User: A loop phenylalanine of the target, phospholipid:lipid palmitoyltransferase from Pseudomonadota, sits against the turn of a helical minibinder. What surrounds it?

Target sequence: MNFRVFSAILPGLLSLNAQAVEQPRWFAQQWDAASAEVKAISEQGKWDFYEPVYAWHLPYAYNSGQRDRYNNTPWPAVGIGKGYYDEQGNRSGLYAMEFIDSNKKWSAMAGYGKTWLYGNREGFNYGPGVTAGLMTREDYFGRFPFPAILPTATLGYDSFKIETAYVAGFKKGTGNILFFWLKYELK

Starting binder: SALLEMFRASLDGFVIVADYAPESVQDEFIEYLEDMAEEFNEDDEEEREKAEMTRETVREIRRRAAQ

Modelled complex:
Amino acid sequence: MNFRVFSAILPGLLSLNAQAVEQPRWFAQQWDAASAEVKAISEQGKWDFYEPVYAWHLPYAYNSGQRDRYNNTPWPAVGIGKGYYDEQGNRSGLYAMEFIDSNKKWSAMAGYGKTWLYGNREGFNYGPGVTAGLMTREDYFGRFPFPAILPTATLGYDSFKIETAYVAGFKKGTGNILFFWLKYELK
Amino acid sequence: SALLEMFRASLDGFVIVADYAPESVQDEFIEYLEDMAEEFNEDDEEEREKAEMTRETVREIRRRAAQ
Repeated sequence: MNFRVFSAILPGLLSLNAQAVEQPRWFAQQWDAASAEVKAISEQGKWDFYEPVYAWHLPYAYNSGQRDRYNNTPWPAVGIGKGYYDEQGNRSGLYAMEFIDSNKKWSAMAGYGKTWLYGNREGFNYGPGVTAGLMTREDYFGRFPFPAILPTATLGYDSFKIETAYVAGFKKGTGNILFFWLKYELK
Repeated sequence: SALLEMFRASLDGFVIVADYAPESVQDEFIEYLEDMAEEFNEDDEEEREKAEMTRETVREIRRRAAQ
């Protein structure tokens, strides 16, 4: 699958009410692919349950005092989604989750995820992935939603997955986080 | 690279989302992106490319806001 499909999913979700705007031919092709994924998820999808469990702030970007303060379980936390396995055995889905960090700041994210899986679906499986969505943070942009497109990784056994996303950063105290969650894929 | 494509897609997301945002939020997006562009290590080729993409994104947000 082309990574450019992911870059079109976010615009597609946002443009449902802005269809009067002329779209380039390339964008129309990406929109068709994104629409097919959303349709497949709605028709074939099974429920996914998410539990964010840890945010690890990387040592090269955070001192030990910051890490002691920020590295935490993001509780209370919960998420739900729908996903399906495609013909190649890869998992695609839509999700929404919310959580509170240790400083009691509310965060939410909703989006799309794709994981390219290797191994045994009914046994151990693993692979890289990508997620694209909108996030809100209590202290960012006046809670206005902003885009996030992040690389992910999965390690799982049957329906149970441990997944992580890397939030890149360009300066100290911003980003450079591995965010971990558990996922259970209902059959 | 796949990571560079994800970065570009995130920037494109900011352009699109900015179209729906009030001016004050657009200004905050611009400030955030300008700070990001200044922090990249331009001695590294990939980071220089990211900085250039980020500056291009800021120009596009401003161009659309002026319409």

Advisor: That residue, target F144, belongs to a largely hydrophobic surface. Binder helix 1 lies along target V130, F146, P147, I149 and P151, while helix 2 runs past target F141, F170 and K171. All structures and outcomes here come from computation, not experiment.

User: Take P22V/Y32F. Binder P22, in the turn, rests on target F144, and Y32 in helix 2 meets target F141 and F170. What happens?

Advisor: Predicted affinity is much lower, and the mutant cannot be placed reliably on the target. Valine may loosen a turn that proline stiffens, and phenylalanine lacks tyrosine's hydroxyl, but the two effects cannot be separated.

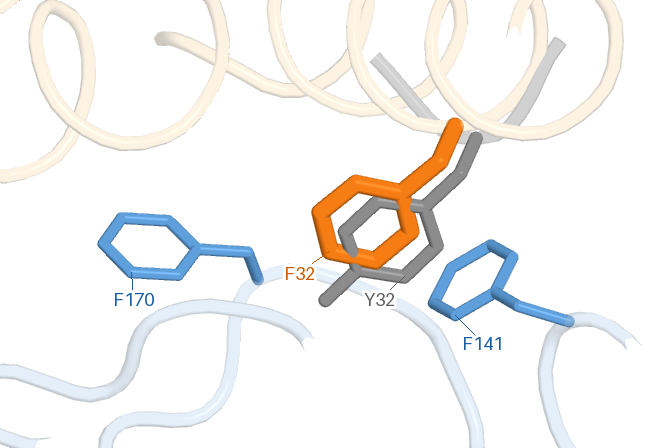
Y32F is shown beside target F141 and F170, with the old side chain gray, the new one orange and target residues blue. The close-ups each come from a single predicted structure, whose polar contacts are dashed; some don't hold up in repeat predictions, and the text doesn't count them.

User: What about S10N/Y20F, in helix 1? S10 grazes target P147 and I149, and Y20 lies against target L14.

Advisor: This mutant has higher predicted affinity and becomes the running best. The binder shifts: N10 settles against target I149, F20 only brushes target F6 and F144, and binder I16 reaches target F27. Asparagine's extra length may fill space that serine leaves, though neither change can be credited alone.

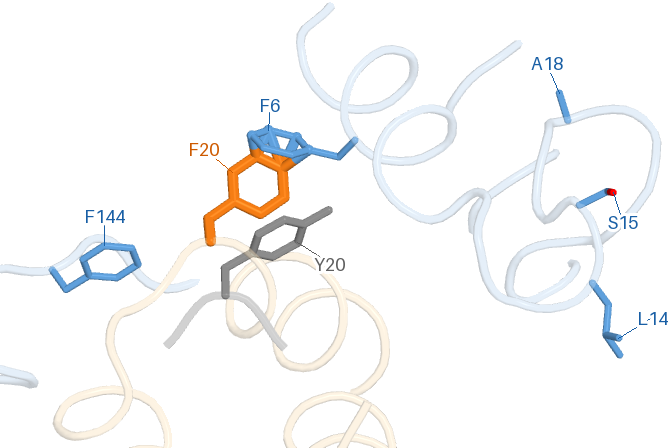
Y20F is shown with target F6, L14 and F144.

User: Now F29Y, in helix 2, where the ring sits against target F141 and F146?

Advisor: Predicted affinity is higher, so F29Y joins S10N/Y20F in the running best. Y29 keeps both aromatic neighbours and hydrogen-bonds to the backbone of target P145. The binder moves, and its I16 leaves target F27. The hydroxyl probably adds a polar anchor while preserving the ring's packing.

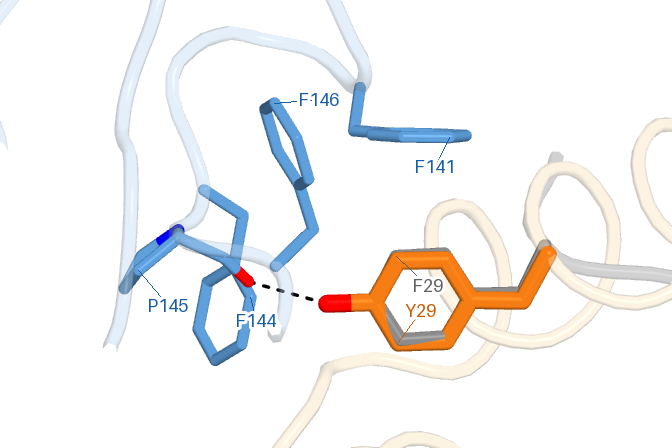
F29Y is shown among target F141, F144, P145 and F146.

User: L3, near the start of helix 1, touches target P151. What does L3I do?

Advisor: It leaves predicted affinity about the same, and leucine stays. I3 finds no lasting partner on the target, which suggests that this peripheral contact contributes little.

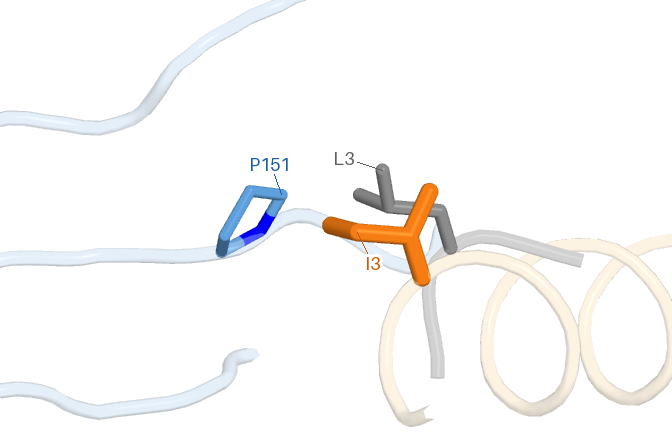
L3I is shown near target P151.

User: Consider Y32W/D35L, in helix 2. Y32 lies against target F141 and F170, and D35 forms a salt bridge with target K171.

Advisor: The pair gives lower predicted affinity and is set aside. W32 touches the same phenylalanines, but L35 makes no stable contact. Losing the charge pair is a plausible cause, although the bulkier ring could also contribute.

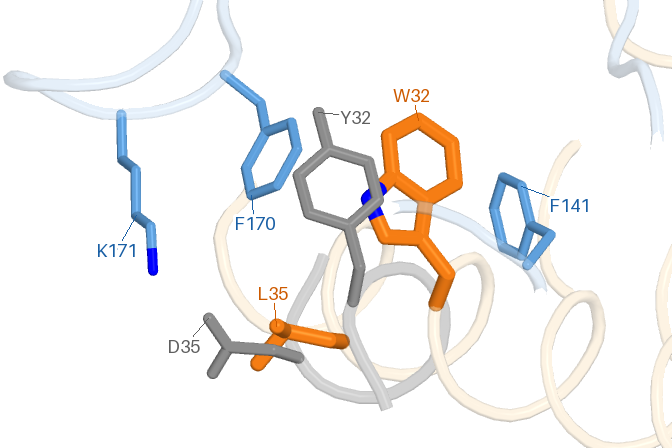
Y32W/D35L is shown with target F141, F170 and K171.

User: And M6F/K50M? M6 in helix 1 nestles against target V130, I149 and P151, while K50 in helix 3 has no regular partner there.

Advisor: Predicted affinity is essentially unchanged, so neither change is kept. Binder F6 adds target L150 to methionine's contacts, and M50 reaches target F170. Binder F7 also meets F170, A9 touches target I149, and N10 hydrogen-bonds to the I149 backbone. However, binder L3 leaves target P151, Y32 leaves F170, and the D35 salt bridge disappears. Gains and losses seem to cancel.

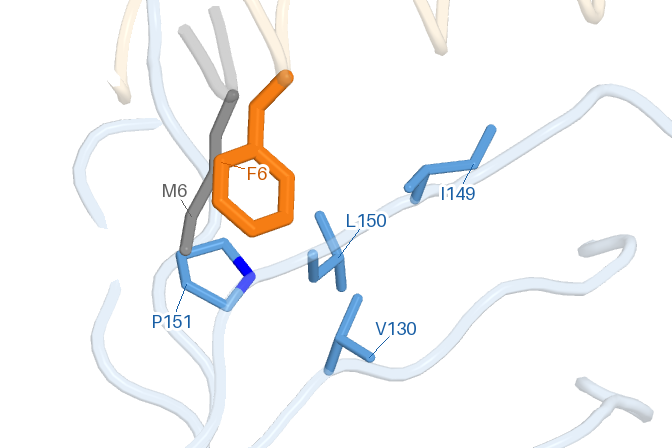
M6F is shown with target V130, I149, L150 and P151.

User: In the turn, A21 sits against target F144. How does A21N fare?

Advisor: Its predicted affinity is far lower, with no dependable binding arrangement. Alanine's methyl group probably suits a close approach to the ring, where a larger, polar amide is hard to accommodate.

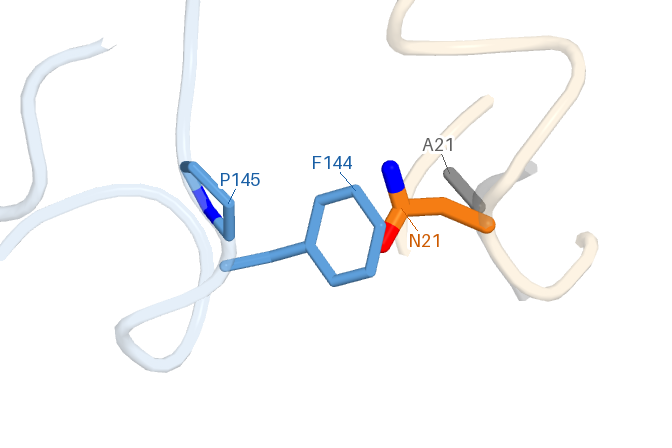
A21N is shown near target F144 and P145, with the mutant overlaid on the earlier design's pose.

User: What of Y29D? Y29 contacts target F141 and F146 and bonds to the P145 backbone.

Advisor: Much lower predicted affinity results, and the binder's position becomes uncertain. Aspartate removes the ring and puts a charge among hydrophobic residues. It is also short and normally cannot donate a hydrogen bond, so it is unlikely to replace the hydroxyl.

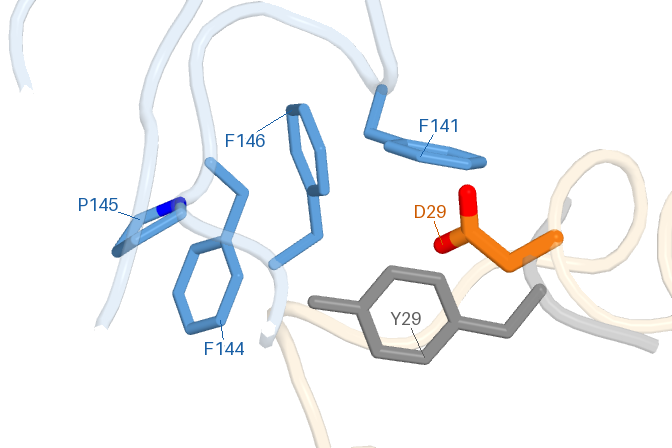
Y29D is shown among target F141, F144, P145 and F146, with the mutant overlaid on the earlier design's pose.

User: E39 in helix 2 lies against target F170 and K171. What follows from E39W?

Advisor: Predicted affinity holds about level, and glutamate remains. W39 touches F170 but not K171. Binder F7 gains F170 while Y32 loses it, and binder M6 leaves target I149. The large ring appears to redistribute packing without a net benefit.

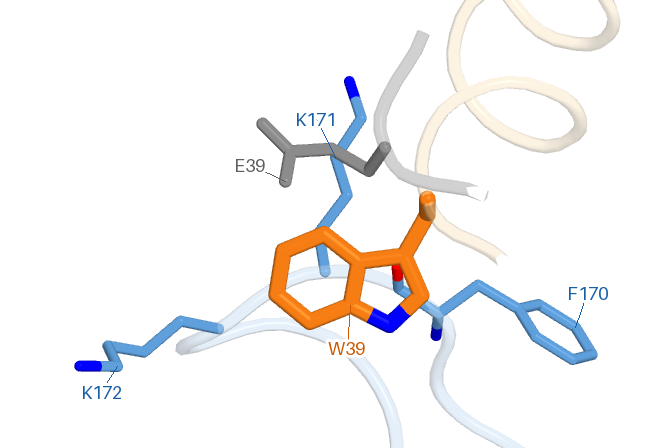
E39W is shown beside target F170, K171 and K172.

User: Try V25S. V25, early in helix 2, is tucked against target F141 and F144.

Advisor: Here predicted affinity is far lower. S25 still touches F144 and hydrogen-bonds to the F141 backbone, but no longer packs against that residue. Binder L3 and V17 also lose target P151 and P147, respectively. The new bond apparently cannot repay the loss of valine's nonpolar bulk between the rings.

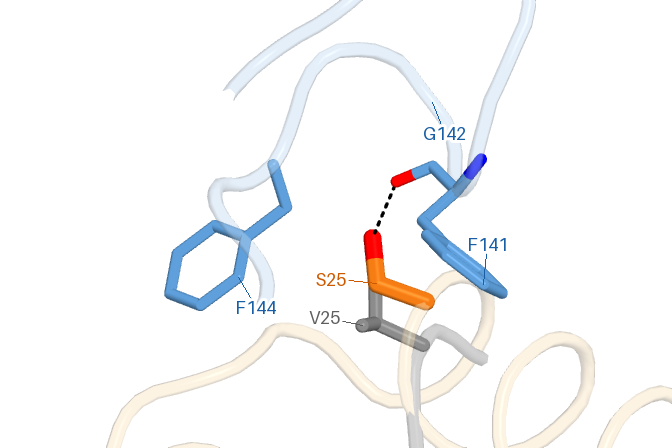
V25S is shown with target F141, G142 and F144.

User: What about P22S, replacing the proline that rests on target F144?

Advisor: Predicted affinity is lower with serine. S22 has no persistent contact, and the salt bridge from binder D35 to target K171 goes too. Proline likely supplies both a nonpolar face for F144 and a rigid turn, and serine offers neither.

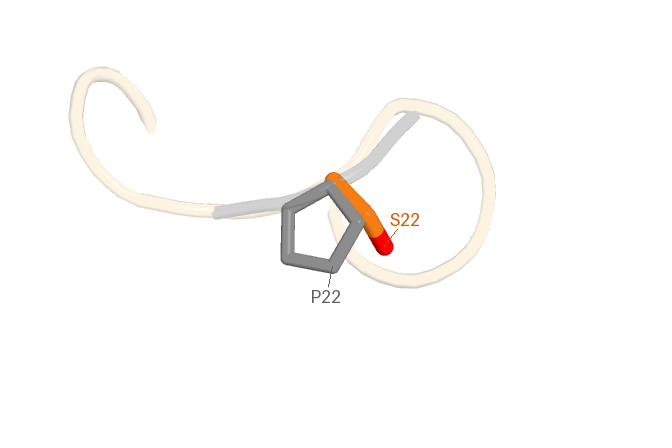
P22S is shown with the old binder overlaid on the new pose and no target residue close enough to draw.

User: And A21I, at the alanine beside target F144?

Advisor: The mutant's predicted affinity is much lower. The binder shifts, leaving I21 without a consistent partner, while binder M6 loses target I149 and Y32 loses target F170. Since polar asparagine and nonpolar isoleucine both fare badly, size is the likelier constraint.

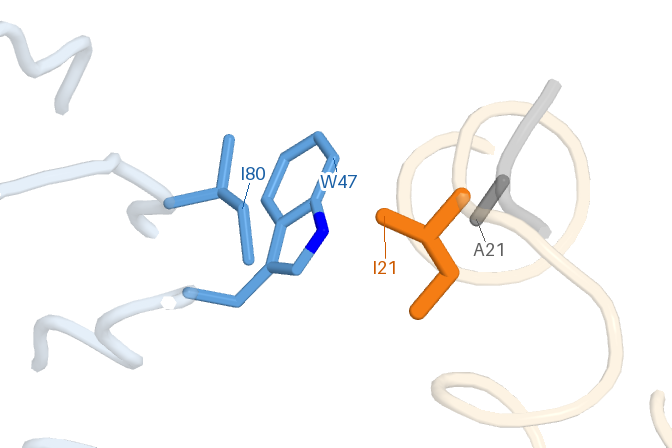
A21I is shown with target W47 and I80, with the old binder overlaid on the new pose.

User: Take M6F/E39D. M6 touches target V130, I149 and P151, and E39 touches target F170 and K171.

Advisor: There is no appreciable difference in predicted affinity, so the running best stands. In a shifted pose, binder F6 again adds target L150, and the same gains and losses appear elsewhere as with M6F/K50M, suggesting that they follow from M6F. D39 gives up F170 but forms a salt bridge with K171, perhaps compensating for the one D35 loses.

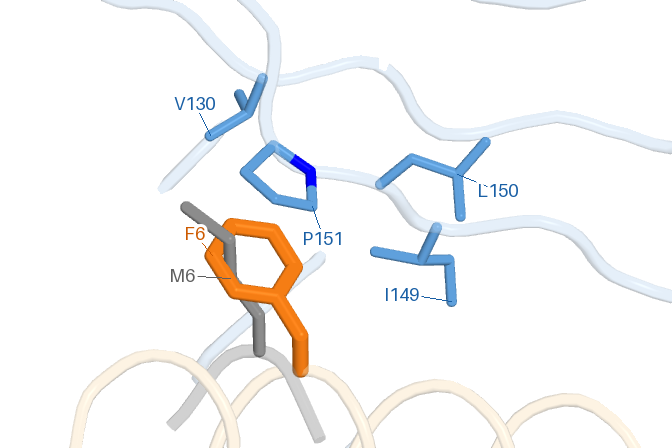
M6F is shown among target V130, I149, L150 and P151.

User: How does P22H do, given proline's contact with target F144?

Advisor: Predicted affinity is far lower. The binder moves, and H22 makes no lasting contact. A ring alone is evidently insufficient: like serine and valine, histidine lacks the backbone constraint that probably shapes this turn.

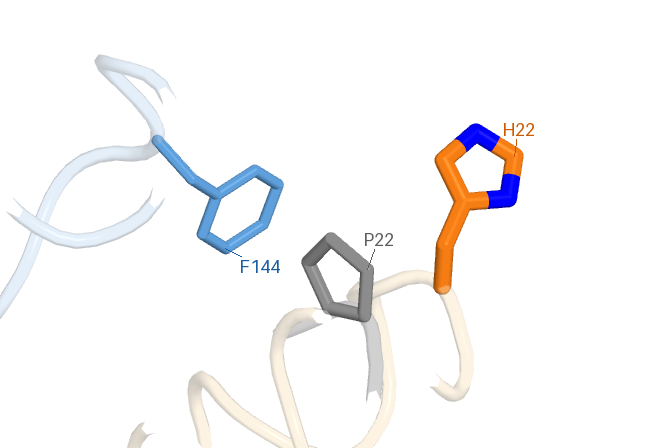
P22H is shown near target F144.

User: What about Y29W, at the tyrosine that meets target F141, F146 and the P145 backbone?

Advisor: Tryptophan gives much lower predicted affinity. W29 spreads across target F141, F144, F146 and P147, and binder I16 regains target F27, but the hydrogen bond is gone. Binder V17 also loses target P147, Y32 loses F141, and D35 loses its salt bridge. The larger ring probably crowds its neighbours out of place, despite touching more of the target itself.

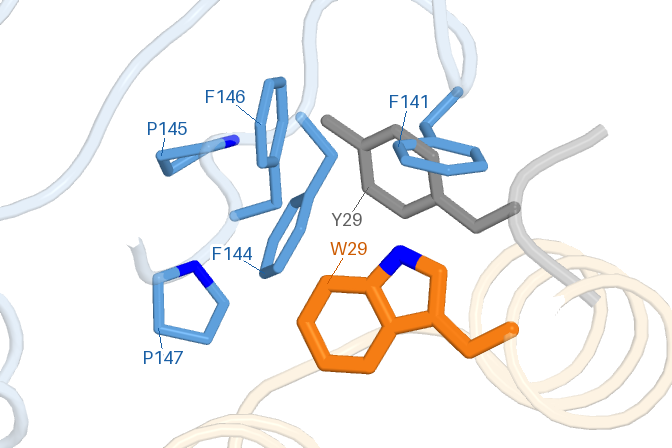
Y29W is shown with target F141, F144, P145, F146 and P147.

User: Binder F14, in helix 1, lies against target F146 and P147. What does F14R do?

Advisor: Predicted affinity is far lower, and no trustworthy pose emerges. Arginine puts a flexible, charged side chain against a nonpolar patch, where it would likely shed water without finding a countercharge.

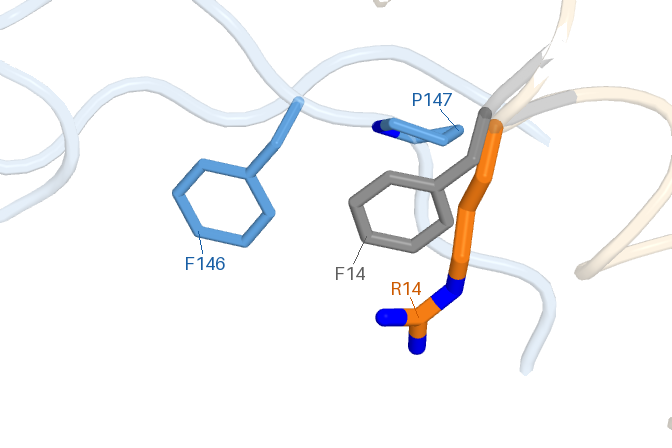
F14R is shown beside target F146 and P147, with the mutant overlaid on the earlier design's pose.

User: And F14L, against the same target F146 and P147?

Advisor: This has lower predicted affinity, though the drop is smaller than with arginine. L14 keeps P147 but loses F146. As the binder shifts, its Y29 also leaves F146 and its L3 leaves target P151, while N10 gains a hydrogen bond to the target I149 backbone. Hydrophobicity seems to do part of the job, with the aromatic ring needed to reach F146.

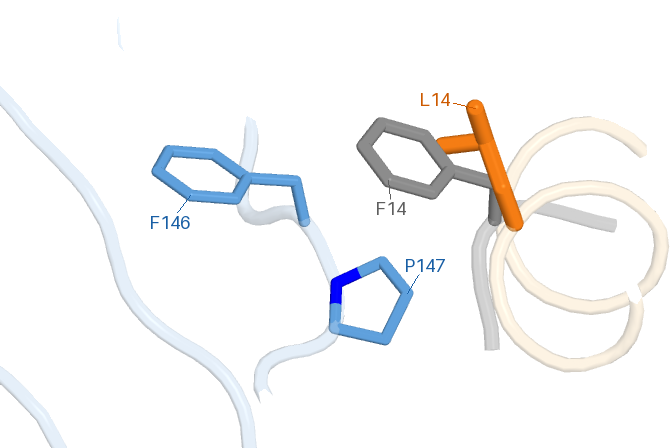
F14L is shown beside target F146 and P147.

User: Consider Y32E/E39Q. Y32 contacts target F141 and F170, and E39 contacts target F170 and K171.

Advisor: Together they give much lower predicted affinity. E32 retains only F141 and Q39 only K171, although binder F7 picks up F170. Position 39 tolerates other substitutions, so exchanging a ring for a charge at 32 is the likelier cause, but Y32E is not isolated.

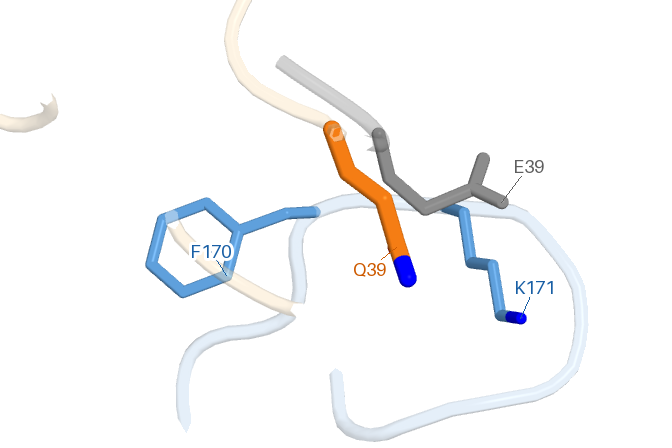
E39Q is shown with target F170 and K171.

User: Which design comes out best overall?

Advisor: The one carrying S10N/Y20F/F29Y. Its predicted affinity is much higher than the starting binder's, and its interface is modelled with confidence.

Final binder: SALLEMFRANLDGFVIVADFAPESVQDEYIEYLEDMAEEFNEDDEEEREKAEMTRETVREIRRRAAQ

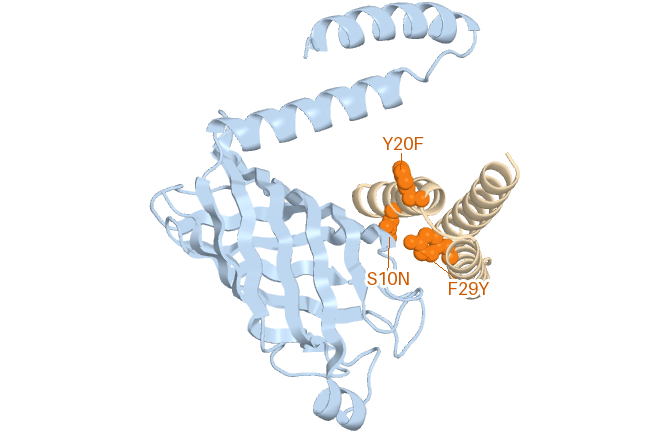
The whole final complex is shown with the target pale blue, the binder pale orange and the side chains that differ from the start as orange spheres.

User: What does this target want from a binder?

Advisor: The predictions favor closely fitted, mostly nonpolar side chains around target F141, F144, F146 and P147. On the binder, that means phenylalanine at 14, small alanine at 21, rigid proline at 22 and valine at 25. Position 29 prefers tyrosine, whose ring packs while its hydroxyl reaches the target P145 backbone.

On less direct evidence, they favor N10 and F20 as a pair, tyrosine at 32 against target F141 and F170, and an acidic residue near target K171, supplied by D35. Binder positions 3, 6 and 39 appear more forgiving.

The things to avoid are charges at 14, 29 and probably 32, serine at 25, extra bulk at 21 or 29, and replacing P22. In these predictions, an added contact or hydrogen bond tends to help only when the central packing survives.